# Editing a minibinder against flavodoxin

The target, flavodoxin from Eubacteriales: MKSIVVYYSLEGNTKYAAEKIAEMIGADLLELKPVKDYPTGKVSKFFWGGKSAVMAETPDLEPYEFDKDLYERIIIGFPIWASNITPPIRTFIKENDIRDKKIAVFACQGGSGAEKAFEKLKAFIGVDSFEKEMILIDPKRRPSEENENKIEEFCEVM

The starting binder, 64 residues long: NNEEREILKEGLTDTIVNALKEYFAELGKEPTLEEMFEVTEEDEGLSEEEIEIIKEILEEAAAQ

The site centres on a helical stretch of the target that presents hydrophobic Val43, Phe46, Phe47, Trp48, Val54 and Met55, along with Lys42 and Lys51. Nearby target loops carry Pro39, Arg141 and Arg142. The binder meets the site with three helices and the loop between helices 2 and 3.

Nothing here is measured: every structure and outcome is a computed prediction. Each step edits the parent, meaning the best binder so far, and only an improvement replaces it.

## Step 1: Tyr23→Glu

Problem. Binder Tyr23, in helix 1, rests against target Lys42. Is Tyr23→Glu expected to enhance or reduce affinity?

Solution. It is expected to do neither, so the parent stays. The variant cannot be placed reliably on the target, leaving the glutamate's contacts unknown.

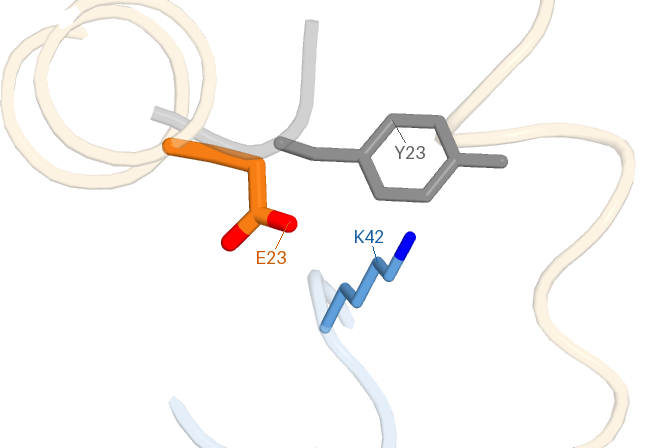
Tyr23→Glu beside target Lys42, with the old side chain gray, the new one orange and target residues blue. The close-ups each come from a single predicted structure, whose polar contacts are dashed; the discussion ignores those that don't recur across predictions.

## Step 2: Gly45→Leu

Problem. In the binder's loop, the Gly45 backbone hydrogen-bonds to target Trp48. Say we introduce Gly45→Leu: gain, loss or no real change in binding?

Solution. A predicted gain, and Leu45 is kept. The hydrogen bond goes, but leucine reaches target Pro39, probably burying surface that glycine cannot. Binder Glu22 gains a salt bridge to target Arg141 and binder Tyr23 a hydrogen bond to target Lys42, while binder Leu20 leaves target Val43.

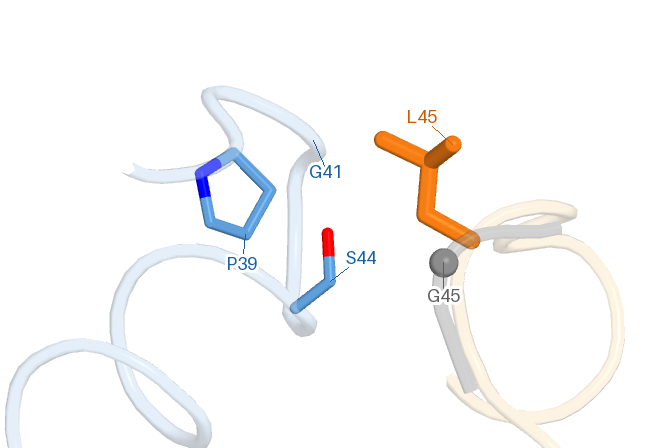
Gly45→Leu with target Pro39, Gly41 and Ser44.

## Step 3: Asp43→Thr

Problem. Asp43, in the binder's loop, touches target Gly41 and hydrogen-bonds to the backbone of target Lys42, Val43 and Ser44, plus the Ser44 side chain. Does Asp43→Thr disrupt association?

Solution. Yes, association is predicted to weaken, and Asp43 stays. No dependable pose emerges. Aspartate appears to cap the start of a target helix, accepting several hydrogen bonds that threonine's lone hydroxyl would struggle to replace.

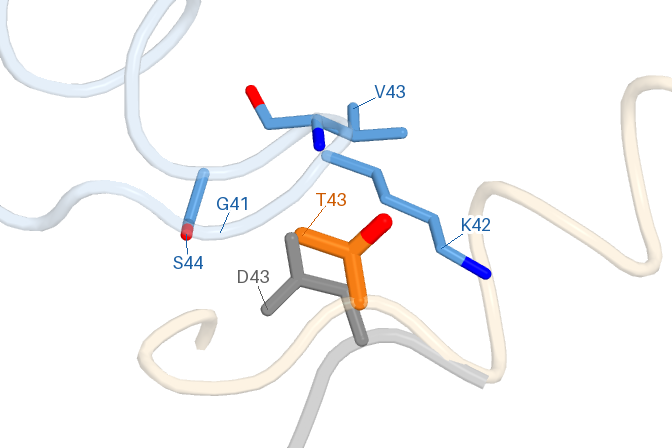
Asp43→Thr, overlaid on the parent's pose, with target Gly41, Lys42, Val43 and Ser44.

## Step 4: Glu4→Asp + Leu12→Phe

Problem. In binder helix 1, Glu4 forms a salt bridge with target Lys51, and Leu12 lies against target Phe47, Gly50 and Lys51. Gain, loss or no change from Glu4→Asp + Leu12→Phe?

Solution. A large predicted loss; neither edit is kept. The pose is uncertain. Phenylalanine may crowd the target helix, and the shorter aspartate may miss the lysine, but their effects cannot be separated.

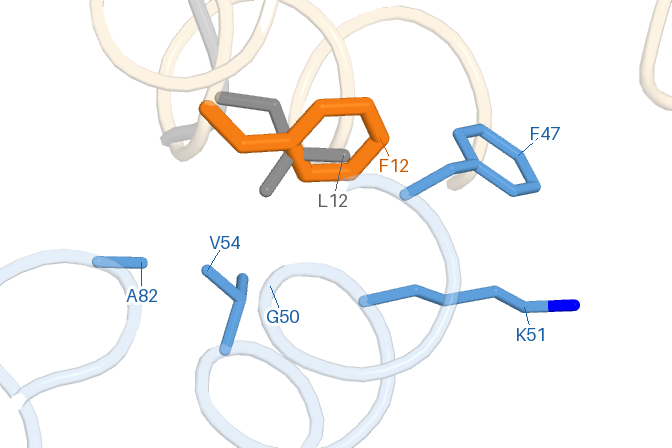
Leu12→Phe with target Phe47, Gly50, Lys51 and Val54.

## Step 5: Glu4→Asp + Thr15→Asn

Problem. Binder Glu4 pairs with target Lys51, and Thr15, further along helix 1, touches target Phe46. Is the Glu4→Asp + Thr15→Asn variant worse at binding than the parent?

Solution. Yes, it is predicted to be worse and is dropped. Without a trustworthy pose, the cause is open: perhaps the shortened acid, perhaps a polar amide replacing threonine's methyl group beside an aromatic ring.

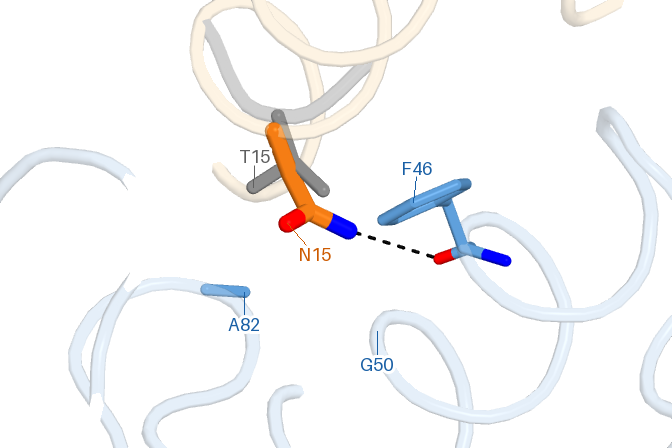
Thr15→Asn with target Phe46, Gly50 and Ala82.

## Step 6: Tyr23→Glu

Problem. In this parent, binder Tyr23 both touches target Lys42 and hydrogen-bonds to it. Briefly, what is the expected effect of Tyr23→Glu on binding?

Solution. Essentially none is expected, so tyrosine stays. Glutamate lies against the same lysine and forms a salt bridge, apparently an even trade.

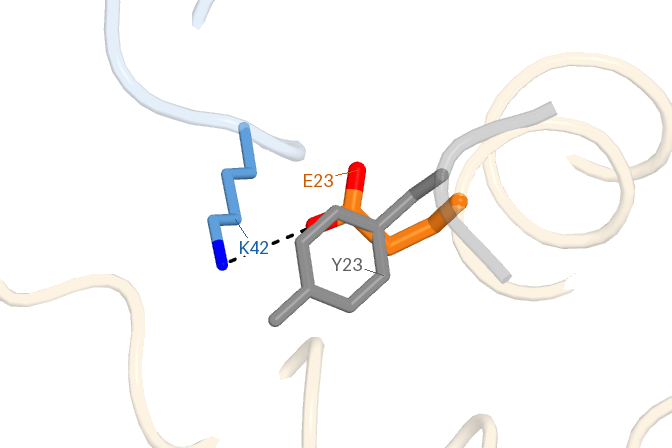
Tyr23→Glu with target Lys42.

## Step 7: Leu8→Phe + Asp43→Tyr

Problem. Binder Leu8, in helix 1, contacts target Lys51 and Met55, while binder Asp43 hydrogen-bonds to the target backbone. Should Leu8→Phe + Asp43→Tyr enhance or reduce affinity?

Solution. It is expected to reduce affinity sharply, and both edits are dropped. The variant has no reliable placement. Losing the aspartate's hydrogen bonds is a likely cause, given step 3, though the bulkier Phe8 may contribute.

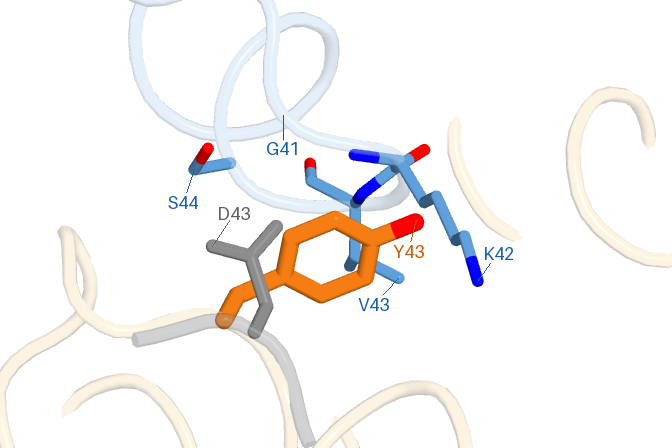
Asp43→Tyr, overlaid on the parent's pose, with target Gly41, Lys42, Val43 and Ser44.

## Step 8: Glu22→Asp

Problem. Glu22, in binder helix 1, forms salt bridges with target Arg141 and Arg142 but sits near target Asp138. Say we make Glu22→Asp: gain, loss or no real change?

Solution. No real change is predicted, and Glu22 stays. Aspartate makes no lasting target contact. The bridges may be worth little, being offset by repulsion from the neighbouring acid.

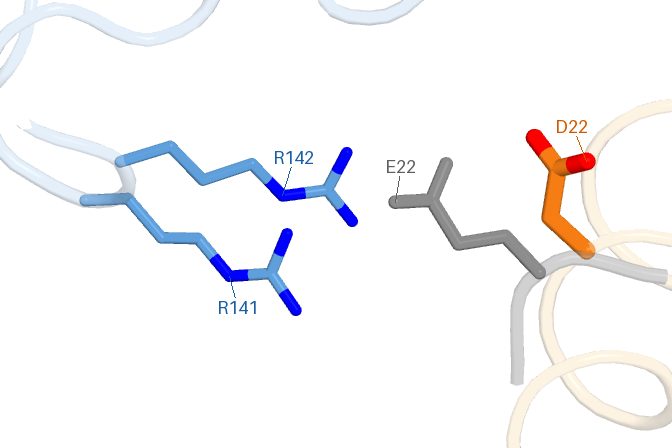
Glu22→Asp with target Arg141 and Arg142.

## Step 9: Ile7→Phe + Gly11→Asn

Problem. In binder helix 1, Ile7 only grazes target Val54 and Met55, and Gly11 scarcely reaches target Val54 and Ala82. Does Ile7→Phe + Gly11→Asn disrupt association?

Solution. No, association is predicted to improve, and both edits are kept. Phe7 settles against target Val54 and Met55, while Asn11 and binder Leu12 also meet that valine. Binder Thr15 loses target Phe46, and binder Glu22 its bridge to target Arg141. Fuller coverage of the hydrophobic patch probably outweighs those losses, though neither edit can claim the credit alone.

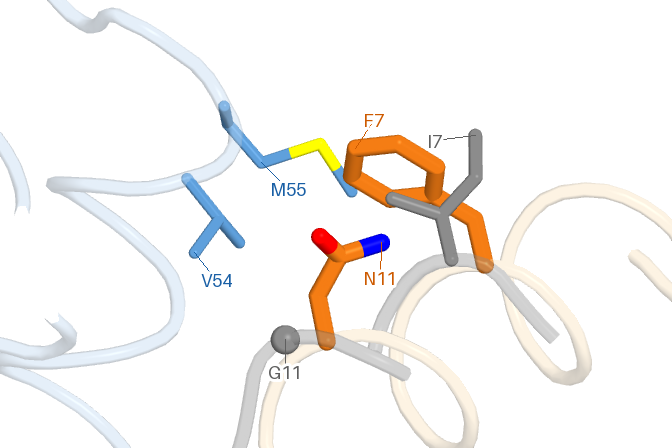
Ile7→Phe + Gly11→Asn with target Val54 and Met55.

## Step 10: Tyr23→Glu + Leu45→Glu

Problem. Binder Tyr23 hydrogen-bonds to target Lys42, and binder Leu45 rests on target Pro39. Gain, loss or no change from Tyr23→Glu + Leu45→Glu?

Solution. No appreciable change is predicted, so the parent stays. Glu23 forms a salt bridge with the lysine. Glu45 keeps the proline contact and hydrogen-bonds to target Ser44 and the backbone of target Thr40 and Gly41. These bonds may only repay the cost of stripping water from the charges.

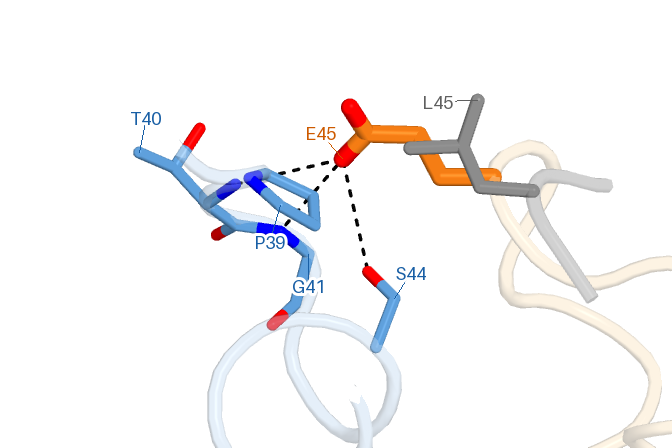
Leu45→Glu with target Pro39, Thr40, Gly41 and Ser44.

## Step 11: Phe7→Ile + Asn11→Val

Problem. Binder Phe7 covers target Val54 and Met55, and binder Asn11 touches the same valine. Does the Phe7→Ile + Asn11→Val variant bind worse than the parent?

Solution. Yes, its predicted binding is worse, and it is set aside. Val11 still touches target Val54, but binder Leu12 no longer does, and Ile7 has no stable contact. Losing the ring's reach is a plausible cause.

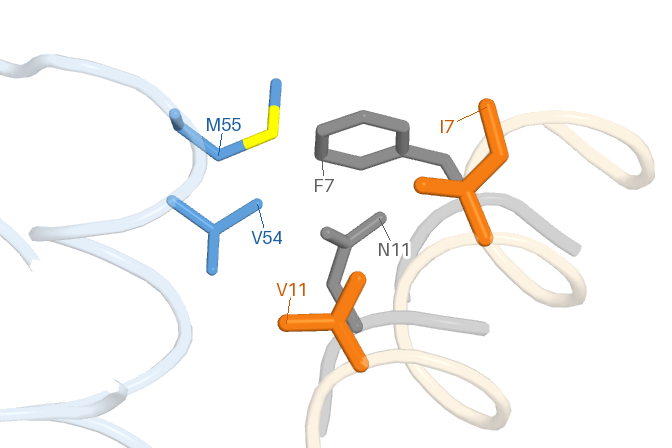
Phe7→Ile + Asn11→Val with target Val54 and Met55.

## Step 12: Leu12→Asn

Problem. Binder Leu12 sits among target Phe47, Gly50, Lys51 and Val54. In short, how is Leu12→Asn expected to affect binding?

Solution. It is expected to diminish binding greatly, so Leu12 stays. No convincing pose is found. Asparagine is close to leucine in size, which suggests that this hydrophobic spot cannot satisfy a polar amide.

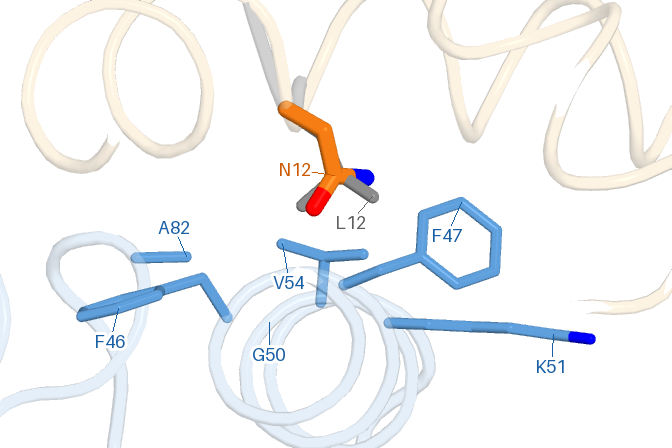
Leu12→Asn, overlaid on the parent's pose, with target Phe47, Gly50, Lys51 and Val54.

## Step 13: Val39→Leu + Ser47→Thr

Problem. Val39, in binder helix 2, touches target Lys42; Ser47, in the binder's loop, has no consistent target contact. Is Val39→Leu + Ser47→Thr expected to enhance or reduce affinity?

Solution. It is expected to enhance affinity, and both edits carry forward. Leu39 meets target Val43 instead, while Thr47 still lacks a steady partner. Target Phe47 gains binder Leu8 and loses binder Leu46. Leucine's hydrophobic pairing may explain the gain, but an indirect effect of threonine remains possible.

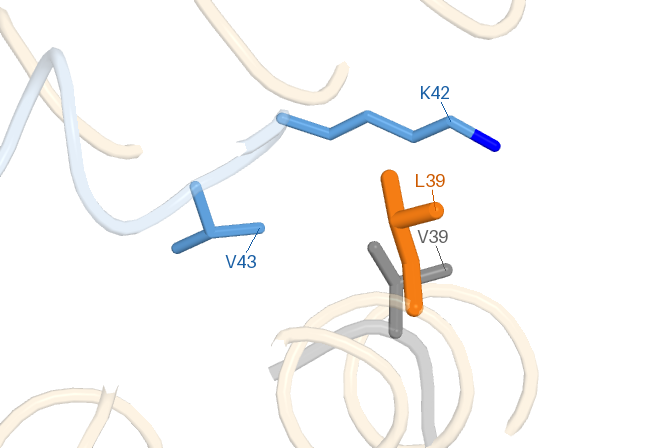
Val39→Leu with target Lys42 and Val43.

## Step 14: Tyr23→Glu

Problem. Binder Tyr23 still touches and hydrogen-bonds to target Lys42. Say we put Tyr23→Glu into this parent: gain, loss or no real change?

Solution. A predicted loss, so tyrosine stays. Glutamate touches the lysine without the salt bridge of steps 6 and 10, which may leave the lost hydrogen bond uncompensated. An edit that is neutral in one parent can be costly in another.

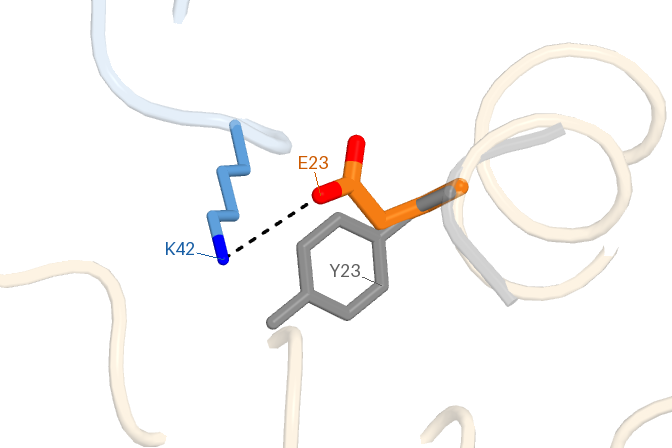
Tyr23→Glu with target Lys42.

## Step 15: Glu26→Lys + Leu39→Phe

Problem. Glu26, in binder helix 1, forms salt bridges with target Arg141 and Arg142, and binder Leu39 contacts target Val43. Does Glu26→Lys + Leu39→Phe disrupt association?

Solution. Yes, modelled association weakens, and the parent stays. Lys26 puts a positive charge near target Arg141. Phe39 touches target Lys42 and Val43, so packing survives, making charge reversal the likelier, though unproven, cause.

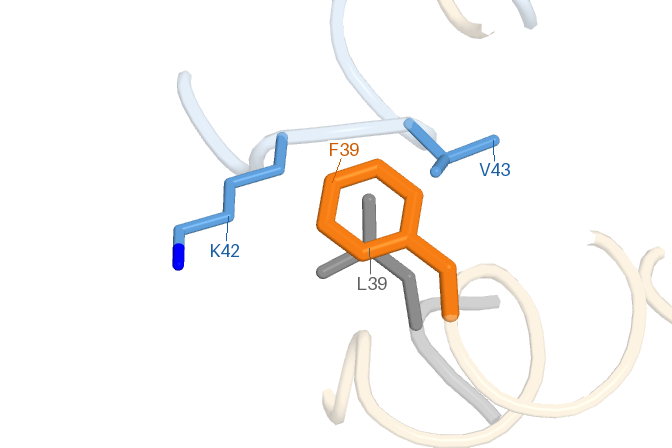
Leu39→Phe with target Lys42 and Val43.

## Step 16: Phe7→Ile + Leu45→Gly

Problem. Binder Phe7 lies on target Val54 and Met55, and binder Leu45 on target Pro39. Gain, loss or no change from Phe7→Ile + Leu45→Gly?

Solution. A large predicted loss; neither edit is kept. Ile7 retains only target Met55, binder Leu12 loses target Val54, and Gly45 merely brushes target Ser44 and Trp48. Thinner packing at both ends of the site probably explains the drop.

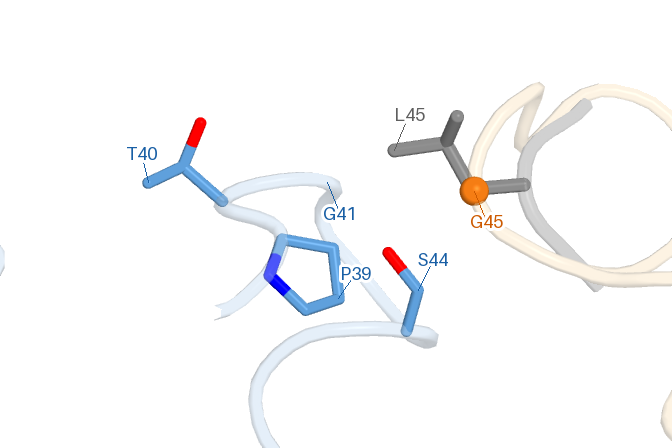
Leu45→Gly with target Pro39, Thr40, Gly41 and Ser44.

## Step 17: Glu50→Ala

Problem. Glu50, in binder helix 3, lies against target Phe47 and Trp48 and hydrogen-bonds to the latter. Is the Glu50→Ala variant worse at binding than the parent?

Solution. No, it is predicted to be far better and becomes the parent. Alanine touches both rings without the hydrogen bond. Target Trp48 now bonds to the backbone of binder Leu45. Binder Thr15 and Leu46 regain target Phe46 and Phe47, respectively, while binder Leu8 loses target Phe47 and binder Ile54 loses target Val43. Holding a charge against aromatic rings probably cost more than its hydrogen bond returned.

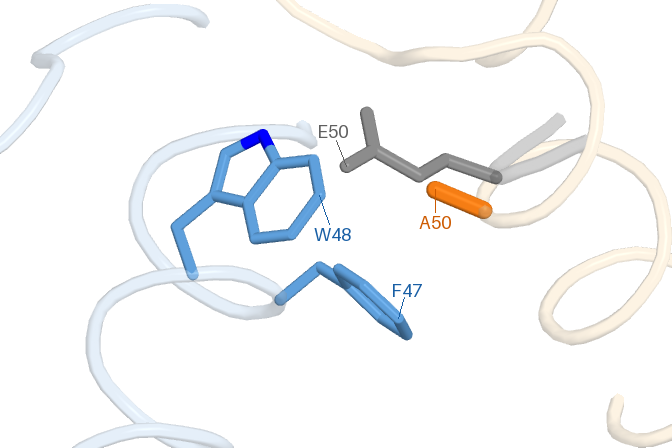
Glu50→Ala with target Phe47 and Trp48.

## Step 18: Glu4→Met

Problem. Binder Glu4 forms a salt bridge with target Lys51 and touches target Met55. What should Glu4→Met do to binding?

Solution. No real effect is expected, and Glu4 stays. Methionine keeps the contact with target Met55 but gives up the bridge, suggesting that this charge pair is dispensable.

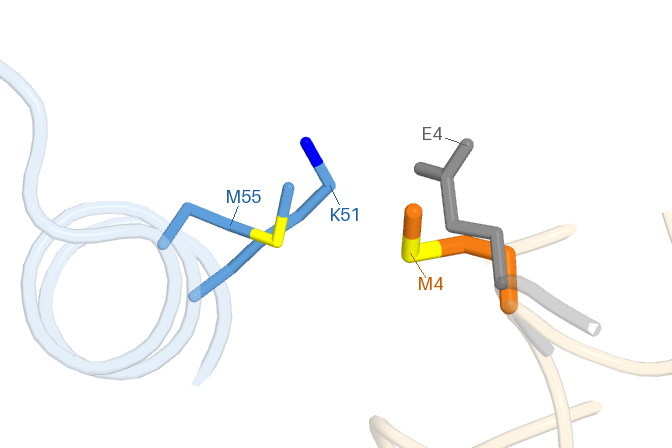
Glu4→Met with target Lys51 and Met55.

## Step 19: Asn11→Tyr + Ile54→Ala

Problem. Binder Asn11 touches target Val54, and Ile54, in binder helix 3, rests on target Phe47. Is Asn11→Tyr + Ile54→Ala expected to enhance or reduce affinity?

Solution. It is expected to reduce affinity greatly, so both edits are dropped. Tyr11 still contacts the valine, but Ala54 hardly reaches the phenylalanine. Lost packing there is a likely reason, although tyrosine's bulk may also matter.

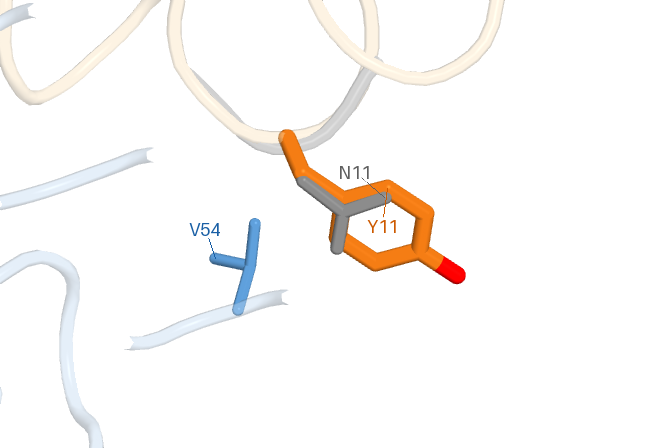
Asn11→Tyr with target Val54.

## The final design

The best design comes from step 17 and carries Ile7→Phe + Gly11→Asn + Val39→Leu + Gly45→Leu + Ser47→Thr + Glu50→Ala. It is predicted to bind far better than the start, with a confidently modelled interface.

Its sequence: NNEEREFLKENLTDTIVNALKEYFAELGKEPTLEEMFELTEEDELLTEEAIEIIKEILEEAAAQ

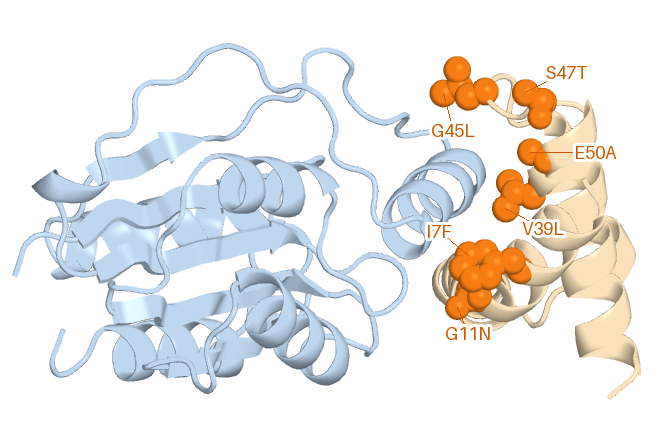
The final complex, with the target pale blue, the binder pale orange and side chains that differ from the start as orange spheres.

## What this target wants

The predictions favor broad hydrophobic coverage. At the centre, binder Leu12, Ile16, Leu46 and Ile54 surround target Phe47, and a small, uncharged alanine suits binder position 50, beside target Phe47 and Trp48. At one end, binder Phe7 and Asn11, favored as a pair, cover target Val54 and Met55. At the other, binder position 45 needs a side chain that reaches target Pro39, and binder Leu39, favored together with Thr47, meets target Val43.

Among polar contacts, the predictions most clearly favor binder Asp43 against the target backbone. Tyrosine is the safer choice at binder position 23, and an acid probably suits position 26, facing target Arg141. The salt bridges of binder Glu4 and Glu22 appear to matter less.

In the binder, the predictions argue against a polar residue at 12, glutamate at 50, glycine at 45 and replacing Asp43. Less certainly, because those edits came in pairs, they also disfavor a ring at 12, a positive charge at 26 and smaller side chains at 7 or 54.